Engineer: A phenylalanine juts from a helix of our target, a gammaproteobacterial phosphinothricin N-acetyltransferase, toward a 63-residue minibinder.

Target: MNSFVPNPELPRLPRGIREFTENDLEAMMNIFNETAGSGANSPVTRPMTYEEVKFYVNLYKRDGLPVYVYERRGEVLGWLSINRFSWGTQACYRTGETAIYVRGDHFGSGIGVLLCKATVILGKQAGLENLVAWIMAANTPSQKIVTAVGAHLWARLPNIARFGEQRSDVLLFGLPLGQSLNVPVRINVSEAV

Starting binder: MNTSARKLTNHLRNGEMVEDVVRFVRHLVETGHIGEYPPGEVRELADVMAAYDPELAEALRRQ

Modelled complex:
């Protein structure tokens, strides 16, 4: 789905959020690589090369899924992507897996929440029914960011991430954007938010 | 970022993004990062790659 045309009657993206261009790829790579291999913020074990970032980002764009940057005064300070959950299997095509990256010298400045709010808007615009995020258990800032936009813990996967001798749980946070069922479900619990 | 060697193989089987996939796989071989993928999936990728780049397919089989 590559034909998205903004409608002025739809919710607008936060100021500074725009679709990536090829000129942004090096900055996006550098931001991604700031936490690679640390074990604290993501399960990524090594830095990505420019060709790897270019391939993945353009693959997501060709699938009609959002890749956006936050730019302020000519600097890319963060970026987001949404891809298909479980690599786009047909059963999961309406569930988006989100990723948010903030440049390290601006961590804690509110850019993460701004990007997360943008993923909600973009996910709805892309017709997604759920957003999910995989977050390391030690990554408390990212957990707070997704909780601030209404996401809840859906699953905890114990000890599945390893960095040397360190073992980490991986959490799955989820946010329904709107779902329809073929058969009504009568067991809507009041704590489902 | 996350793609499996089976996903790359499926792109080649379907004739989708062939030039991009071949360049990406060549990069993985040249950097040694192809070693991060399960060997069985790499062999399957090599089988399909042979129709597009026989030298790269042979390099994949040597992994």
């Amino acid at each position: 789905m590559n034909s998205f045309v903004p409608n002025p009657e739809l919710p607008r993206l936060p100021r500074g959020i725009r679709e990536f261009t090829e000129n942004d790829l090096e900055a996006m790579m550098n931001i991604f690589n700031e936490t690679a291999g640390s074990g604290a913020n993501s399960p990524v074990t090594r830095p990505m090369t420019y060709e790897e970032v270019k391939f993945y980002v353009n693959l997501y764009k060709r699938d009609g899924l959002p890749v956006y940057v936050y730019e302020r005064r000519g600097e890319v300070l963060g970026w987001l992507s949404i891809n298909r959950f479980s690599w786009g299997t047909q059963a999961c095509y309406r569930t988006g897996e989100t990723a948010i990256y903030v440049r390290g010298d601006h961590f804690g400045s509110g850019i993460g929440v701004l990007l997360c709010k943008a993923t909600v808007i973009l996910g709805k615009q892309a017709g997604l029914e759920n957003l999910v995020a995989w977050i390391m258990a030690a990554n408390t800032p990212s957990q707070k960011i997704v909780t601030a936009v209404g996401a809840h813990l859906w699953a905890r996967l114990p000890n599945i991430a390893r960095f040397g001798e360190q073992r980490s749980d991986v959490l799955l946070f989820g946010l329904p954007l709107g779902q329809s069922l073929n058969v009504p479900v009568r067991i809507n619990v009041s704590e489902a938010v | 970022m996350n793609t499996s060697a089976r996903k790359l193989t499926n792109h080649l089987r379907n004739g989708e993004m062939v030039e991009d996939v071949v360049r990406f796989v060549r990069h993985l071989v040249e950097t040694g990062h192809i070693g991060e993928y399960p060997p069985g999936e790499v062999r399957e990728l090599a089988d399909v790659m042979a129709a597009y780049d026989p030298e790269l397919a042979e390099a994949l089989r040597r992994q």

Analyst: All structures here, and all gains or losses in binding, are computed rather than measured. Each design modifies the best binder so far, the parent sequence.

Engineer: Binder Asn14 makes no steady contact, while Asp20, in helix 2, rests against target Phe55. Are Asn14Asp and Asp20Ala neutral for binding?

Analyst: Yes, predicted to be about neutral, so the parent sequence stays. Alanine still meets Phe55, suggesting that this contact needs no carboxylate.

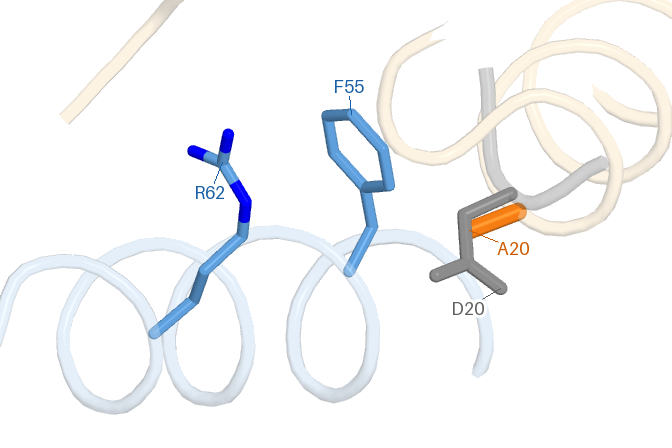
Asp20Ala near target Phe55 and Arg62, with the old side chain gray, the new orange and target residues blue. Each close-up shows one of several predicted models, with close polar atoms joined by dashes; some don't hold up in repeat predictions, and the text doesn't count them.

Engineer: Loop residue Thr3 touches target Tyr56, and His11, in helix 1, touches target Leu59. What happens with Thr3Val and His11Thr?

Analyst: Predicted binding improves, and both replacements are kept. Val3 reaches target Phe55, Tyr56 and Leu59, plausibly because a methyl suits that greasy patch better than a hydroxyl. Thr11 only grazes target Arg62, which gains a salt bridge from binder Glu16. Neither replacement can be credited alone.

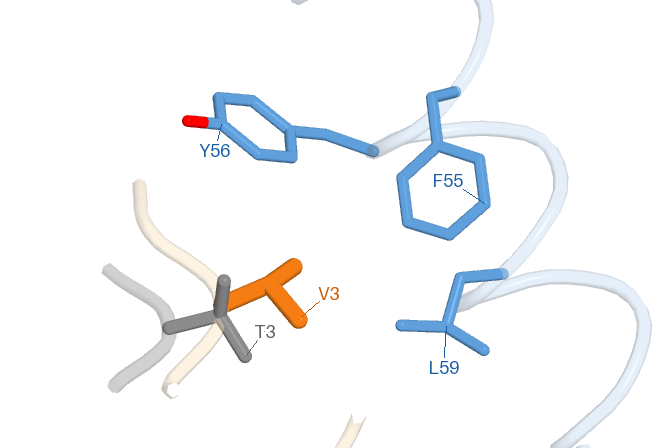
Thr3Val beside target Phe55, Tyr56 and Leu59.

Engineer: In helix 2, Asp20 meets target Phe55, and Phe24 spans target Glu52, Phe55 and Tyr56. Are Asp20Ser and Phe24Gln favourable?

Analyst: No, predicted to be very unfavourable, with no reliable placement of the binder. Losing the aromatic ring may remove central packing.

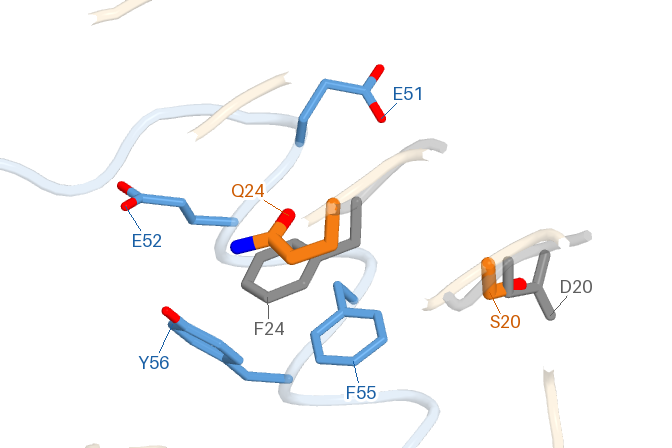
Phe24Gln and Asp20Ser near target Glu52, Phe55 and Tyr56.

Engineer: Loop residue His33 hydrogen-bonds to target Arg46 and Glu52; Gly40, in helix 3, has no steady contact. Do His33Arg and Gly40Ser strengthen or weaken the complex?

Analyst: Neither, as modelled, so they are dropped. Arg33 forms a salt bridge with Glu52 and a hydrogen bond to the backbone of target Pro47, perhaps offset by repulsion from Arg46. Ser40 stays uninvolved.

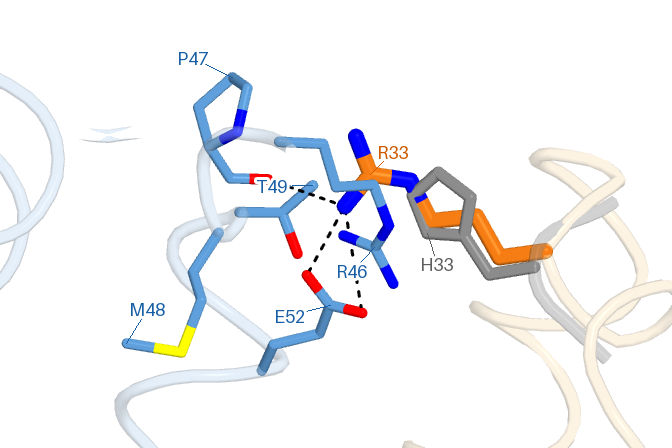
His33Arg beside target Arg46, Pro47 and Glu52.

Engineer: Thr11 grazes target Arg62, and Leu28, in helix 2, brushes target Glu52. Are Thr11Glu and Leu28Gln neutral?

Analyst: No, the predicted benefit is large, and this becomes the parent sequence. Glu11 forms a salt bridge with Arg62, despite the nearby target Asp63, and Gln28 hydrogen-bonds to Glu52. Giving two charged residues complementary partners probably explains the joint gain.

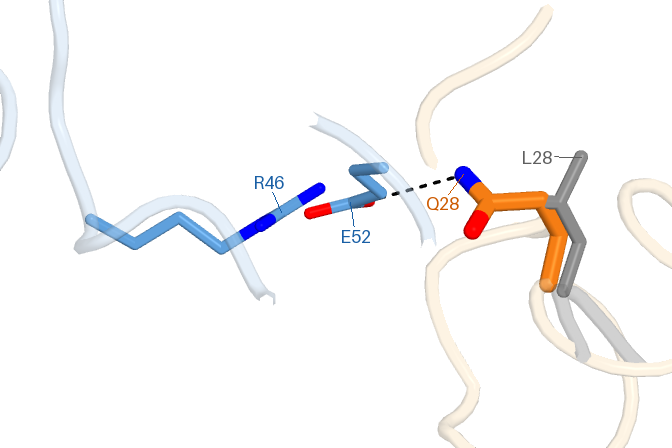
Leu28Gln near target Arg46 and Glu52.

Engineer: Leu8, in helix 1, shares target Phe55 with binder Phe24. What happens with Leu8Met and Phe24Gln?

Analyst: Computed binding gets much weaker. Both new residues reach Phe55, but Gln24 misses target Tyr56, and binder Met1 shifts off target Tyr60. An amide seems a poor substitute for the broad ring.

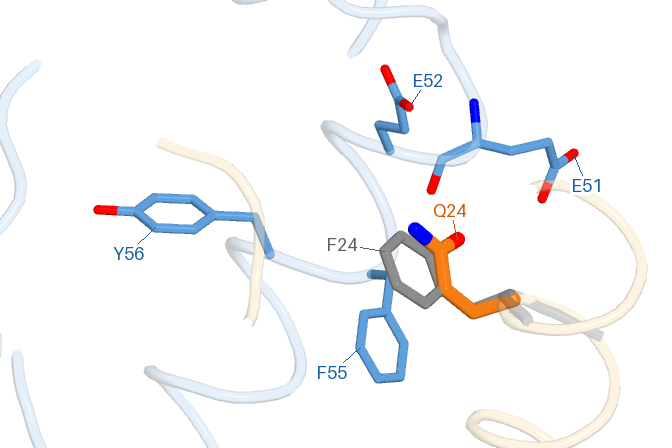
Phe24Gln facing target Glu52, Phe55 and Tyr56.

Engineer: Lys7, in helix 1, lies on target Leu59 and pairs with target Asp63; Gln28 bonds to target Glu52. Would Lys7Trp and Gln28Arg be favourable?

Analyst: No, strongly unfavourable in the prediction. Trp7 covers target Phe55 and Leu59 but forfeits the salt bridge. Arg28 pairs with Glu52 close to the positive target Arg46, and binder His33 loses its Glu52 bond. Either disturbance could be responsible.

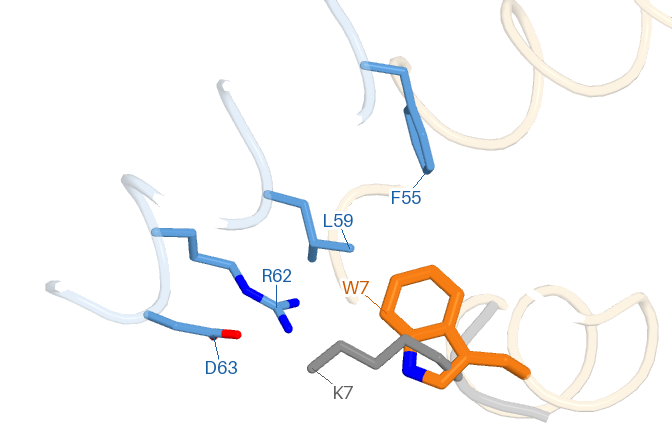
Lys7Trp near target Phe55, Leu59 and Asp63.

Engineer: Loop residue Met17 lies against target Leu59 and Arg62, and Phe24 against target Glu52, Phe55 and Tyr56. Do Met17Asp and Phe24Asn strengthen or weaken the complex?

Analyst: They greatly weaken the modelled complex. Asp17 gains a salt bridge to Arg62 but leaves Leu59, and Asn24 retains only Phe55. The lost packing apparently outweighs the new charge pair.

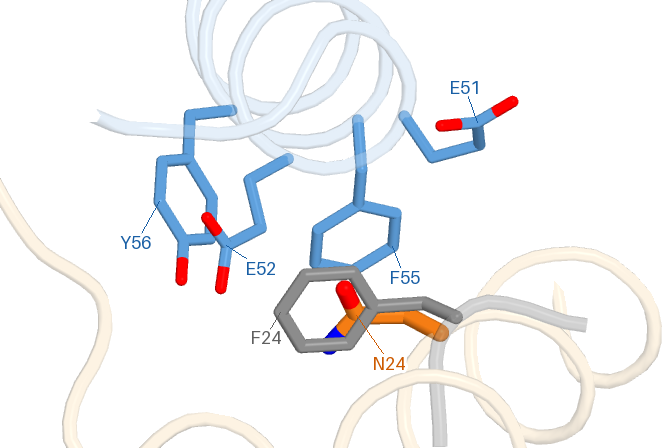
Phe24Asn facing target Glu52, Phe55 and Tyr56.

Engineer: Starting from those same contacts, is Met17Asp with Phe24Tyr neutral?

Analyst: No, predicted to be highly detrimental. Tyr24 misses target Tyr56, and binder Met1 loses target Tyr60. The added hydroxyl may fit badly, though Asp17 again leaves target Leu59 and could account for the drop.

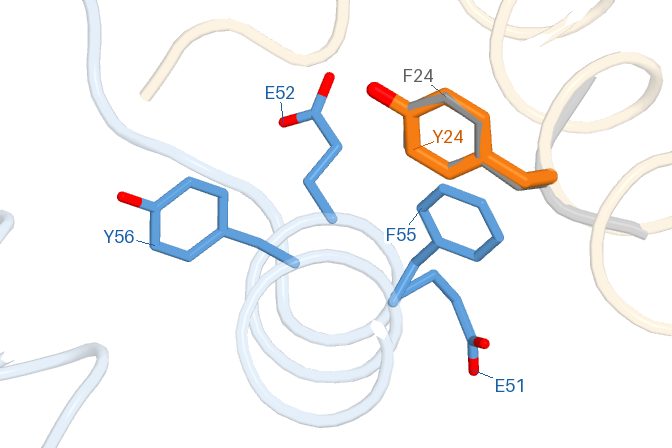
Phe24Tyr facing target Glu52, Phe55 and Tyr56.

Engineer: Leu8 contacts target Phe55, and His33 links target Arg46 and Glu52. What happens with Leu8Ile and His33Gly?

Analyst: Binding is expected to weaken. Ile8 only skims Phe55, and Gly33 makes neither hydrogen bond. Both losses may matter, even though binder Arg23 gains a salt bridge to target Glu51.

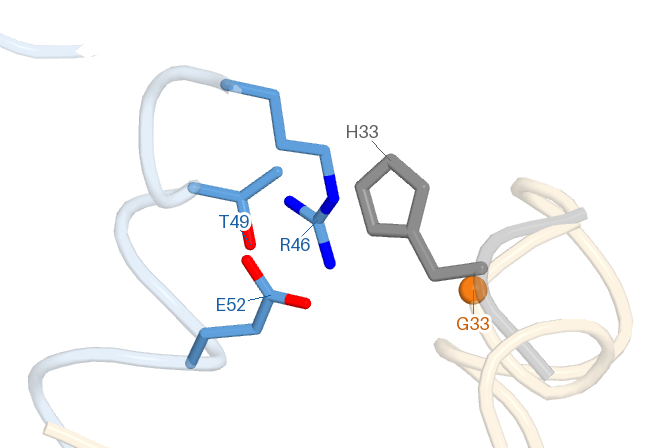
His33Gly near target Arg46, Thr49 and Glu52.

Engineer: Terminal Met1 nestles among target Tyr56, Val57, Tyr60 and Trp79. His27, in helix 2, touches target Thr49 and Glu51, hydrogen-bonding to the former. Are Met1Ile and His27Asn favourable?

Analyst: No, computed to be unfavourable. Ile1 trades Val57 for target Met48, while Asn27 keeps the hydrogen bond but no longer packs against Thr49. The shorter side chains probably fit less snugly.

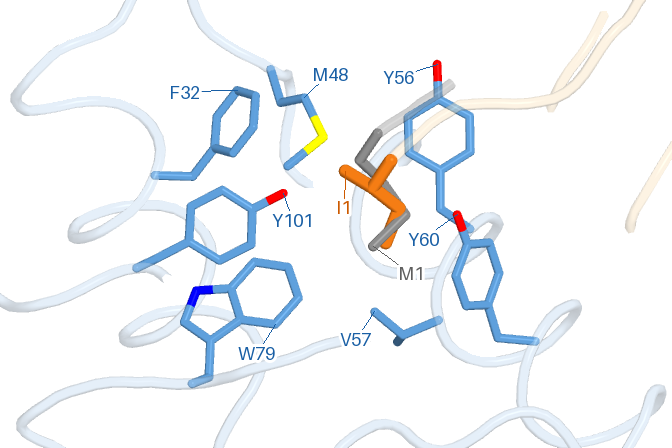
Met1Ile among target Met48, Tyr56, Val57, Tyr60 and Trp79.

Engineer: Glu11 pairs with target Arg62, and His33 bonds to target Arg46 and Glu52. Do Glu11Trp and His33Asp strengthen or weaken the complex?

Analyst: They weaken it sharply in the prediction, leaving no trustworthy pose. Tryptophan cannot keep the salt bridge, and aspartate might repel Glu52.

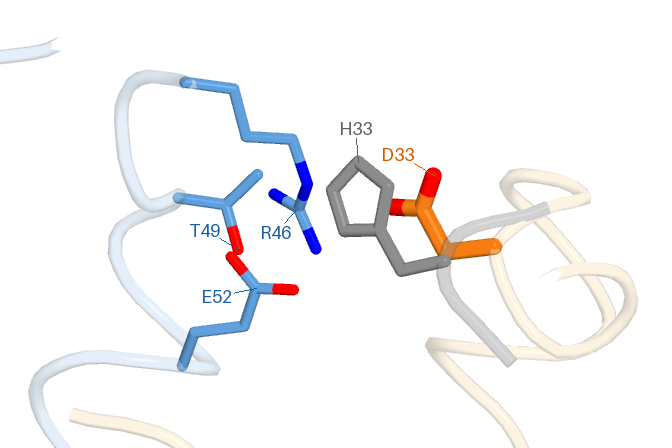
His33Asp near target Arg46, Thr49 and Glu52.

Engineer: Met1 occupies the target's aromatic pocket, and Leu8 meets target Phe55. Are Met1Phe and Leu8Ser neutral?

Analyst: No, the computed loss is large. Phe1 contacts target Phe32, Met48 and Tyr56, abandoning the rest of the pocket, while Ser8 hardly reaches Phe55. Serine is probably too small and polar there.

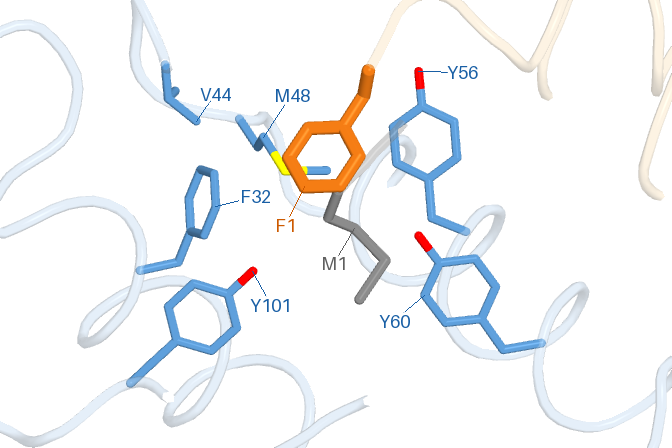
Met1Phe near target Phe32, Met48 and Tyr56, with the old binder laid onto the new pose.

Engineer: With Met1 in that pocket and His33 linking target Arg46 and Glu52, what happens if we choose Met1Phe and His33Gln?

Analyst: Predicted binding gets much weaker. Phe1 retains the pocket contacts and adds target Met48, so its contacts do not explain the drop. Gln33 bonds to Arg46 alone, and losing Glu52 may contribute.

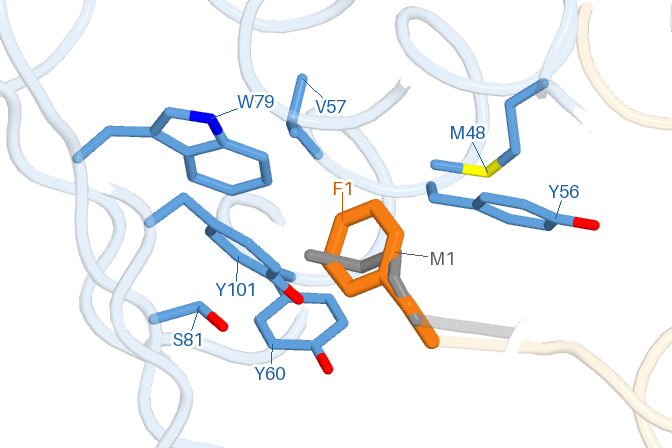
Met1Phe among target Met48, Tyr56, Val57, Tyr60 and Trp79.

Engineer: Leu8 and Val21 approach target Phe55 from different helices. Are Leu8Ala and Val21Met favourable?

Analyst: No, very unfavourable as modelled. Ala8 loses steady contact, while Met21 still touches Phe55. A longer neighbour apparently cannot make up for the missing leucine.

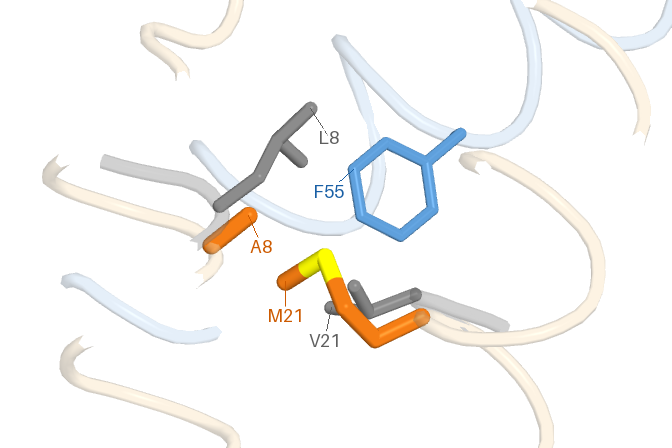
Val21Met and Leu8Ala around target Phe55.

Engineer: Loop residue Asn2 brushes target Tyr56, and His27 sits against target Thr49 and Glu51. Do Asn2Met and His27Trp strengthen or weaken the complex?

Analyst: They are predicted to weaken it greatly. Tryptophan may be too bulky, but the binder's placement is too uncertain for contacts to tell us.

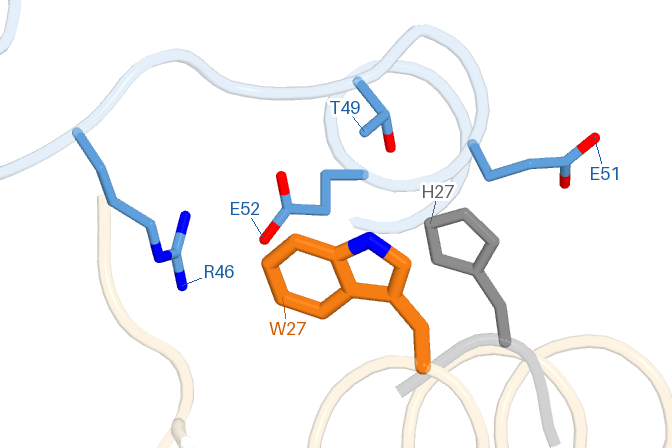
His27Trp near target Thr49, Glu51 and Glu52.

Engineer: His33 bonds to target Arg46 and Glu52, and its loop neighbour Glu36 forms a salt bridge with that arginine. Are His33Met and Glu36Arg neutral?

Analyst: No, predicted binding falls steeply. Met33 touches Arg46 without either hydrogen bond. Arg36 bonds to target Tyr56 but puts positive charge beside Arg46, likely turning attraction into repulsion.

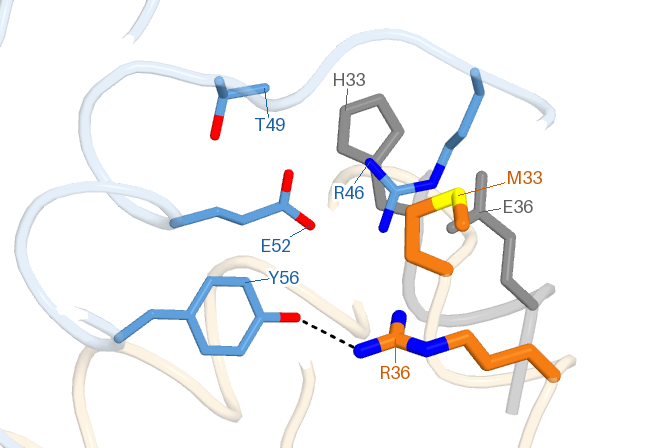
His33Met and Glu36Arg near target Arg46, Glu52 and Tyr56.

Engineer: Which design comes out best?

Analyst: The one carrying Thr3Val, His11Glu (by way of threonine) and Leu28Gln, predicted to bind far better than the start, with a confidently modelled interface.

Final binder: MNVSARKLTNELRNGEMVEDVVRFVRHQVETGHIGEYPPGEVRELADVMAAYDPELAEALRRQ

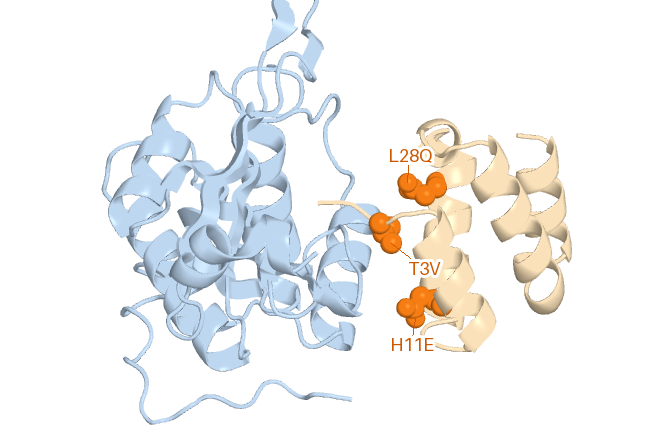
The final complex, target pale blue and binder pale orange, with side chains that differ from the start as orange spheres.

Engineer: What does this target want from a binder?

Analyst: Replacements come in pairs, so individual preferences are inferred. The predictions favour nonpolar cover over target Phe55, Tyr56 and Leu59, supplied by binder Val3, Leu8, Met17, Val21 and Phe24, with flexible Met1 reaching target Tyr60 and Trp79.

Around that patch, they favour complementary polar groups: binder Glu11 and Glu16 for target Arg62, Lys7 for target Asp63, Glu36 for target Arg46, and His27 for target Thr49. Binder Gln28 and His33 engage target Glu52, and arginine is tolerated at 33.

They disfavour shrinking Leu8, making Phe24 more polar, exchanging Met1 for a branched or aromatic residue, putting tryptophan at binder positions 7, 11 or 27, and breaking the polar links to target Arg46 and Glu52.